# Mutations in a nanobody designed against UPF0250 protein DKW60_18310

Target, UPF0250 protein DKW60_18310 from Pseudomonadota: MSEEQESLIDFPCDFMIKAMGKTDSDFHQNVVEIGHRHDPKFDVTRIVARESKNGTYTSLSVTVYAESKPHLDKIYQDLFDNEHVLWAL

Starting nanobody (numbered sequentially, like the target): QVQLVESGGGSVQAGGSLRLSCAASGSIGSNYVMAWFRQAPGKGREGVAVIGDFTLIKDAVKGRFTISQDNAKNTLYLQMNSLKPEDTAMYYCAAMAVEYGGDGIIFKIDKLYWGQGTQVTVSS

Co-folded model of the target and the binder:
Amino acid sequence: MSEEQESLIDFPCDFMIKAMGKTDSDFHQNVVEIGHRHDPKFDVTRIVARESKNGTYTSLSVTVYAESKPHLDKIYQDLFDNEHVLWAL
Amino acid sequence: QVQLVESGGGSVQAGGSLRLSCAASGSIGSNYVMAWFRQAPGKGREGVAVIGDFTLIKDAVKGRFTISQDNAKNTLYLQMNSLKPEDTAMYYCAAMAVEYGGDGIIFKIDKLYWGQGTQVTVSS
Repeated sequence: MSEEQESLIDFPCDFMIKAMGKTDSDFHQNVVEIGHRHDPKFDVTRIVARESKNGTYTSLSVTVYAESKPHLDKIYQDLFDNEHVLWAL
Repeated sequence: QVQLVESGGGSVQAGGSLRLSCAASGSIGSNYVMAWFRQAPGKGREGVAVIGDFTLIKDAVKGRFTISQDNAKNTLYLQMNSLKPEDTAMYYCAAMAVEYGGDGIIFKIDKLYWGQGTQVTVSS
């Protein structure tokens, strides 16, 4: 999280994370598991999926309840370190 | 259309340093986000570092690798220090188009561009 981003975020908040992975993989399931790990009440209504035109990639818009910058940073780290998450932003 | 050219790879001994560069065609501005990926032999391609509105870096390389970008966002860098044999991989630069909407950023995943890659080999 950049220093400029910090001044604009007022925690706690719902924060939308964008992630990308291969459609034909455990990507979606791994993102759901990460969401549940950080918010026990996380559910599938917080995820919106879109596929690439050829179906190779899926992007997920994942809304998480972030309690603080360190909390949000941990969620991002878990996503970015996951082998099926190609891109998180 | 975006073209990406990586450079700066090579062979080094463990503990050494390398600086990767990625030159992007034209001005890609704020409509693209850029990242470094790597692919080790027998493994899938994985994200290493992303630069955009904020910076993400893989935990395994935190404190050793630093991603940066020039003011025009035409060149992406990856400074790699304290290299380990586990860092051996083909390193790729990537750029993905984005849109800014009312609900934040949107990946334009059909406009994802890859460089040809630059090999990094770290010997013990």

All structures and all statements about binding came from computational prediction, not measurement.

## Ala95Tyr + Met96Gln

In the binder's CDR3, Ala95 grazed target Trp87, while Met96 lay against target Met20 and Trp87. With both replaced, predicted affinity was much lower. No reliable pose emerged; added bulk, added polarity or both may have disturbed this hydrophobic patch.

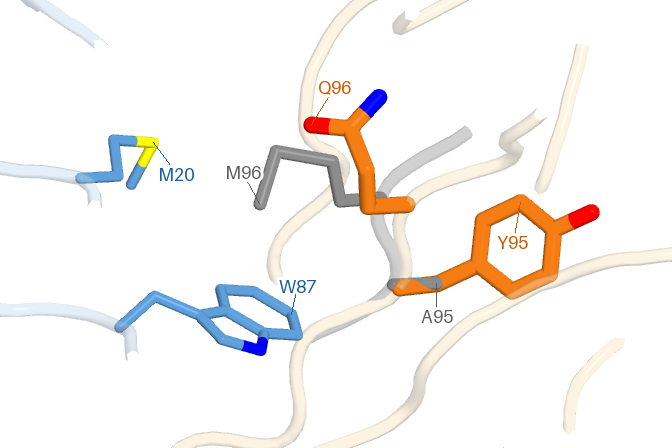
Ala95Tyr + Met96Gln overlaid on the parent's pose, with old side chains gray, new ones orange, and target Met20 and Trp87 blue. Only one of the repeated predictions is pictured each time, with dashes for its possible hydrogen bonds; a bond that most other predictions lack is treated as absent in the text.

## Asp59Asn + Asp110Ser

Binder Asp59 made a backbone hydrogen bond to target Asp81, despite their like charges. Binder Asp110 touched target Ser52 and Lys53, hydrogen-bonding to the latter's backbone. The modelled interaction got weaker, and the candidate could not be placed confidently. Losing the Asp110 bond may have outweighed any relief of repulsion.

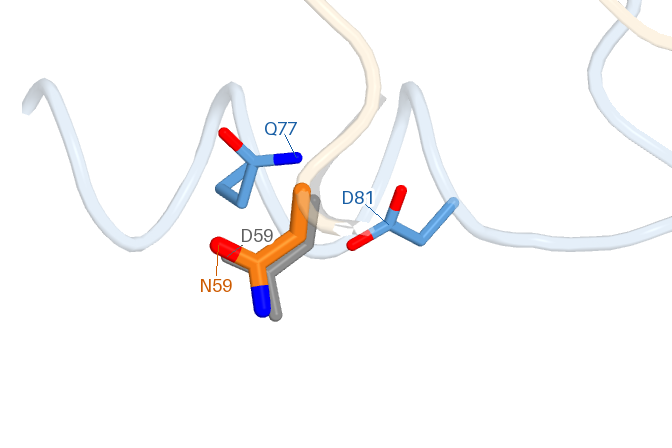
Asp59Asn beside target Gln77 and Asp81.

## Leu112Phe

Leu112 in CDR3 nestled against target Met20, Tyr57 and Trp87. Phenylalanine made the modelled interface deteriorate sharply. No dependable pose remained, perhaps because the rigid ring fitted poorly where branched leucine had sat.

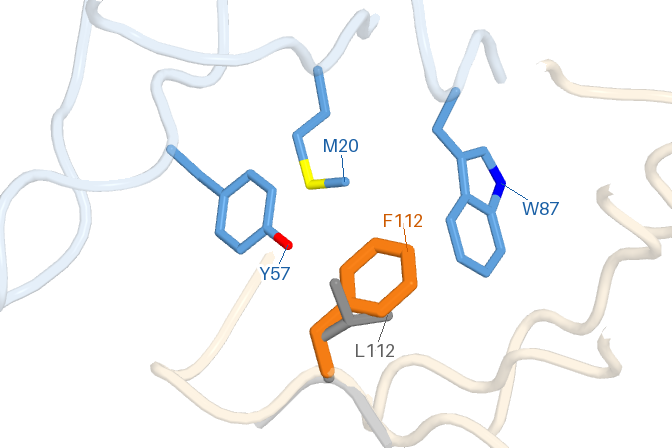
Leu112Phe overlaid on the parent's pose, with target Met20, Tyr57 and Trp87.

## Ala94Ile

Ala94 in CDR3 rested on target Trp87. Predicted affinity was lower with isoleucine. The new residue still touched Trp87, but binder Leu112 no longer did, and binder Lys58 lost its hydrogen bond to target Phe80. The extra bulk probably shifted the surrounding interface.

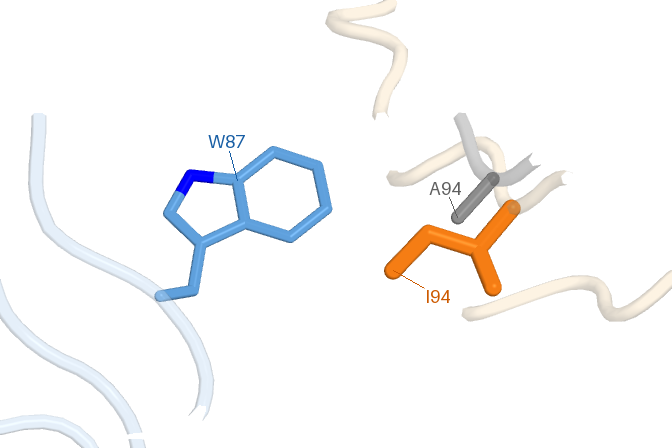
Ala94Ile beside target Trp87.

## Phe107Asn + Ile109Arg

In CDR3, Phe107 contacted target Lys18, Ala19, Met20, Ser59, Trp87 and Leu89, while Ile109 covered target Met20, Glu51, Ser52 and Tyr57 through Ser59. The modelled interaction became far weaker, with no trustworthy pose. Two polar side chains may have suited this surface poorly, but their effects were not separated.

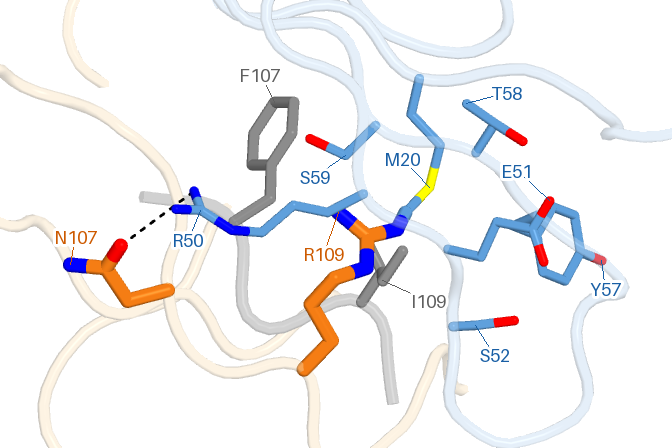
Phe107Asn + Ile109Arg near target Met20, Arg50, Glu51, Tyr57 and Ser59.

## Asp110Pro

This mutation replaced the CDR3 aspartate that met target Ser52 and Lys53. Predicted affinity was far lower, and the binding geometry was uncertain. Proline cannot reproduce aspartate's hydrogen bonding and may also have distorted the loop.

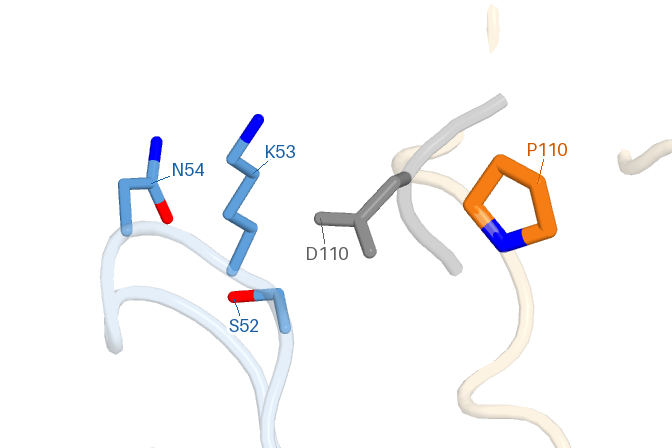
Asp110Pro overlaid on the parent's pose, with target Ser52, Lys53 and Asn54.

## Val33Asn

Val33 in CDR1 lay against target Trp87 and Leu89. The modelled interface deteriorated with asparagine. No pose was well defined, but burying an amide against two hydrophobic side chains was probably costly.

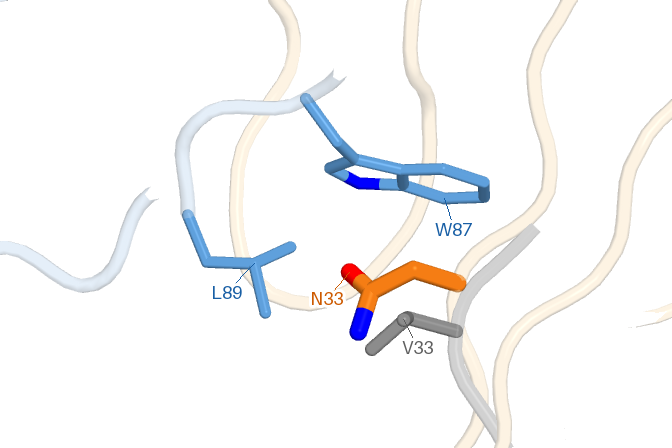
Val33Asn beside target Trp87 and Leu89.

## Leu112Ser

Serine replaced the binder leucine touching target Met20, Tyr57 and Trp87. The result was a much weaker modelled interaction and no reliable placement. Together with the phenylalanine result, this suggested that the site needed leucine's shape as well as its hydrophobicity.

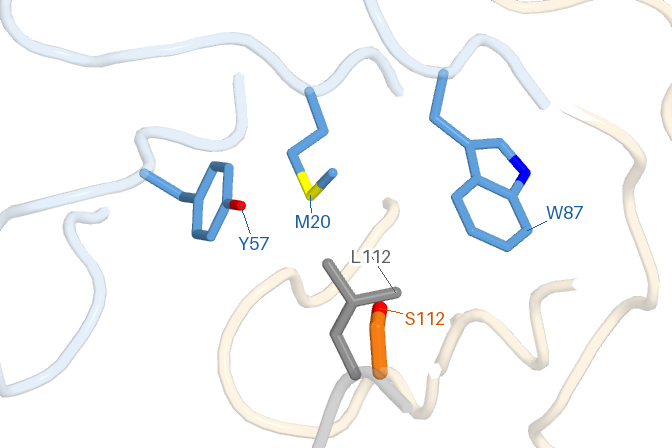
Leu112Ser overlaid on the parent's pose, with target Met20, Tyr57 and Trp87.

## Lys58His

Lys58 in CDR2 leaned on target Phe80 and hydrogen-bonded to its backbone. Histidine gave markedly lower predicted affinity and left the pose unresolved. Being shorter and mostly neutral, it may have lacked the reach or charge suited to a site beside target Asp81.

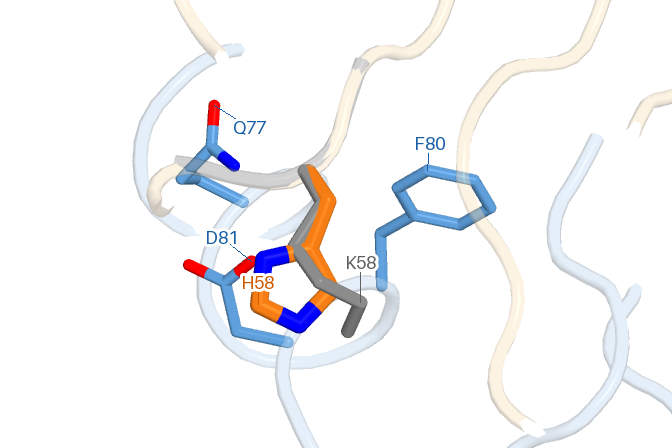
Lys58His overlaid on the parent's pose, with target Gln77, Phe80 and Asp81.

## Lys58Arg + Phe107Pro

Binder Lys58 engaged target Phe80, and binder Phe107 spanned a patch including target Lys18, Met20, Trp87 and Leu89. The modelled interface improved greatly, and this candidate became the parent.

Arg58 contacted target Asp81 and hydrogen-bonded to its backbone, while Pro107 touched only target Lys18 and Leu89. Arginine may have suited the acidic surroundings, and proline may have held CDR3 in a favorable shape despite its smaller footprint. Neither mutation was tested alone.

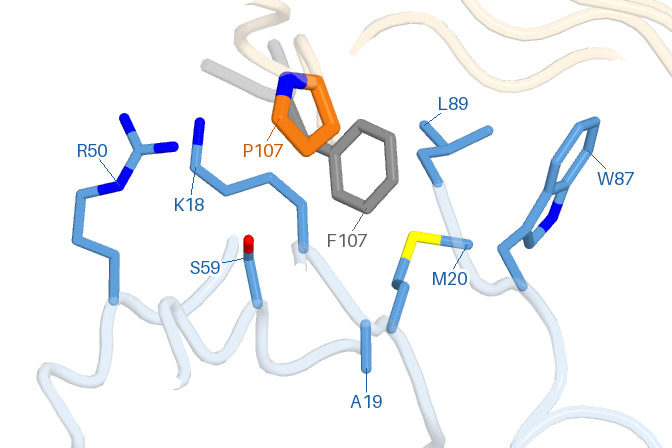
Phe107Pro near target Lys18, Met20, Arg50, Trp87 and Leu89.

## Gly102Pro

Gly102 in CDR3 had no persistent contact with the target. Predicted affinity was essentially unchanged, so the parent was retained. Proline made no lasting contact either, which probably explained the tolerance.

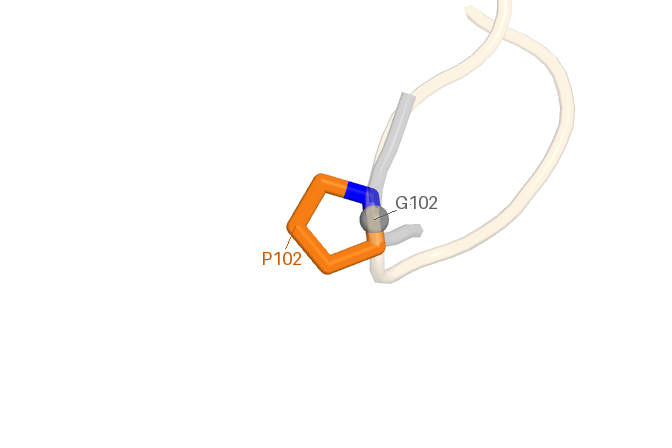
Gly102Pro, with no target residue close enough to draw.

## Asp59Tyr

Asp59 in CDR2 still placed a negative charge near target Asp81, its backbone hydrogen-bond partner. With tyrosine the modelled interaction got stronger, and the mutation was carried forward.

Tyr59 kept the bond, removed the like charge and rested against target Gln77. Both charge relief and packing plausibly helped. Asparagine had also removed the charge, but in an earlier parent and alongside Asp110Ser, which could have masked a benefit.

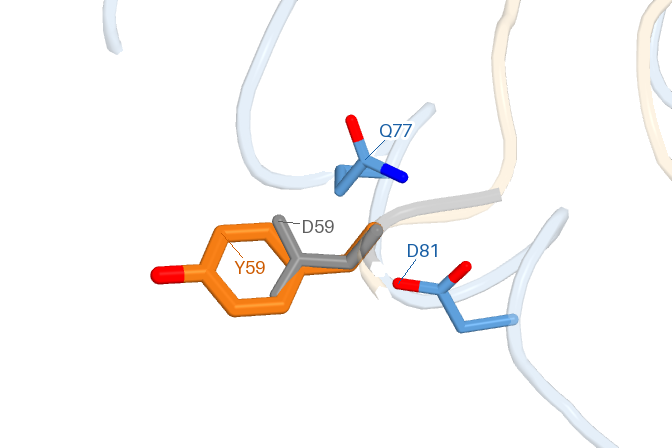
Asp59Tyr beside target Gln77 and Asp81.

## Phe54Tyr

In this parent, Phe54 in CDR2 touched target Met1, Phe15 and Tyr76. Adding a hydroxyl left predicted affinity about the same, and the parent stood. Tyr54 kept only the Met1 contact, suggesting that the aromatic packing had contributed little.

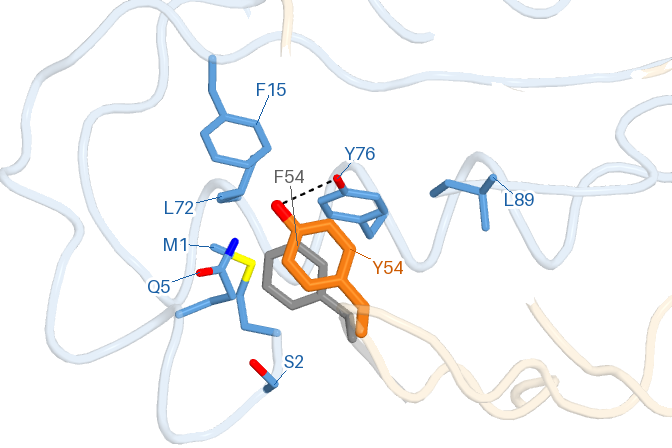
Phe54Tyr near target Met1, Phe15 and Tyr76.

## Leu56Tyr

Leu56 in CDR2 sat among target Tyr76, Phe80 and Ala88. The modelled interface deteriorated severely. Tyr56 retained both aromatic neighbors and gained a hydrogen bond to target Asp73, but lost Ala88. The new bond apparently could not compensate for a poorer hydrophobic fit.

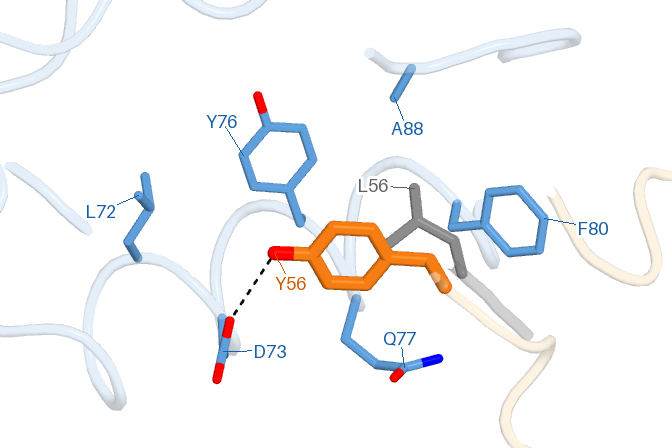
Leu56Tyr near target Asp73, Tyr76, Phe80 and Ala88.

## Phe54Arg

Arginine replaced the binder phenylalanine that contacted target Met1, Phe15 and Tyr76. Predicted affinity was higher, making this candidate the parent.

Arg54 stayed against Tyr76 and formed salt bridges with target Glu6 and Asp73, which probably outweighed repulsion from nearby target Lys69. Next to it, binder Asp53 gained contact with target Met1 and a backbone-to-backbone hydrogen bond with target Glu3.

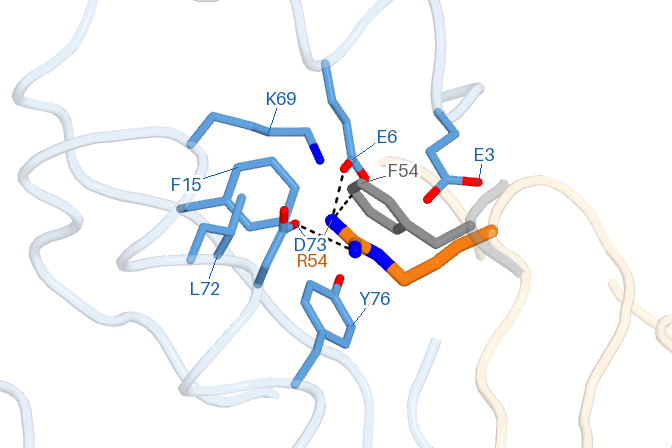
Phe54Arg near target Glu3, Glu6, Lys69, Asp73 and Tyr76.

## Met96Val + Ile106Thr

In CDR3, Met96 bridged target Met20 and Trp87, while Ile106 only brushed target Lys18. The modelled interaction became much weaker.

Val96 reached Trp87 but not Met20, and Thr106 touched target Arg50. Binder Asp103 and Ile105 lost their backbone hydrogen bonds to Lys18, and Asp103 left target Met16. Reduced packing, a shifted loop or both may have been responsible.

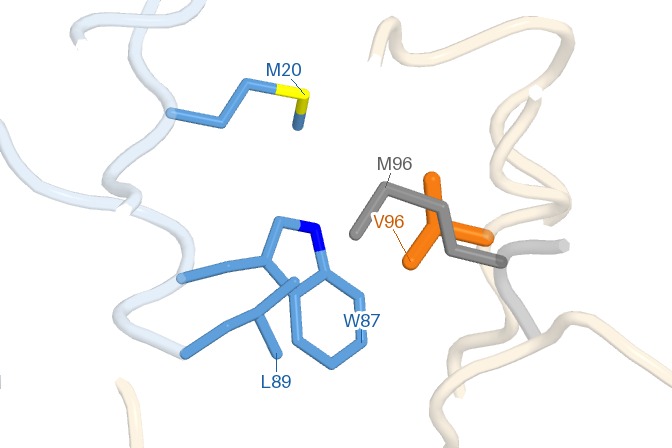
Met96Val beside target Met20, Trp87 and Leu89.

## Ile106Thr + Leu112Phe

Binder Ile106 lightly touched target Lys18, and binder Leu112 now lay against target Tyr57 and Trp87. This candidate had far lower predicted affinity.

Thr106 again met target Arg50, while Phe112 kept only Tyr57. Binder Tyr100 and Ile105 gained contacts with target Lys18 and Met16, respectively, but both backbone bonds to Lys18 and the Asp103 contact with Met16 vanished again. The repeated losses pointed to Ile106Thr, although it was never isolated and Leu112Phe had already been unfavorable alone.

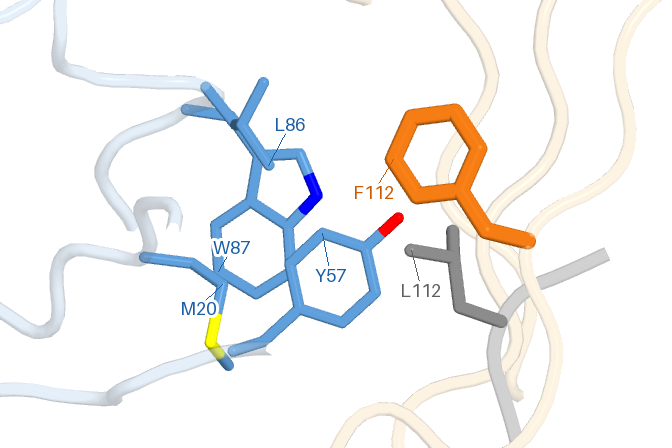
Leu112Phe near target Met20, Tyr57, Leu86 and Trp87.

## Phe54Arg + Lys58Arg + Asp59Tyr + Phe107Pro

The best design carried these four mutations, with a confidently modelled interface and much higher predicted affinity than the starting nanobody.

Final sequence: QVQLVESGGGSVQAGGSLRLSCAASGSIGSNYVMAWFRQAPGKGREGVAVIGDRTLIRYAVKGRFTISQDNAKNTLYLQMNSLKPEDTAMYYCAAMAVEYGGDGIIPKIDKLYWGQGTQVTVSS

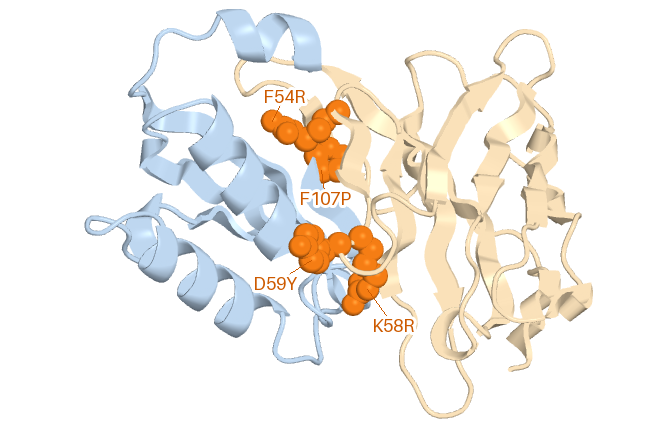
The final complex, with the target pale blue, the binder pale orange and the mutated side chains as orange spheres.

The predictions favored a close hydrophobic fit around target Trp87, supplied by binder Val33, Ala35, Phe37, Val50, Ala94, Met96 and Leu112. Binder Leu56 extended this surface to target Tyr76 and Phe80, and binder Ile109 covered target Met20. Small alanine was preferred at 94, and leucine at 56 and 112.

In CDR2, they favored arginine at 54 facing target Glu6 and Asp73, and neutral tyrosine at 59 near target Asp81. Arginine at 58 and proline at 107 were supported only as a pair. In the final model, Pro107 touched target Lys18 and made a backbone hydrogen bond to target Arg50, whereas the Arg58 contacts and Tyr59 packing were no longer evident.

The predictions disfavored extra bulk at binder position 94, aromatic rings at 56, 58 or 112, and polar residues at 33 or 112. They also argued against disturbing the CDR3 hydrogen bonds from Asp103 and Ile105 to target Lys18, and from Asp110 to target Lys53.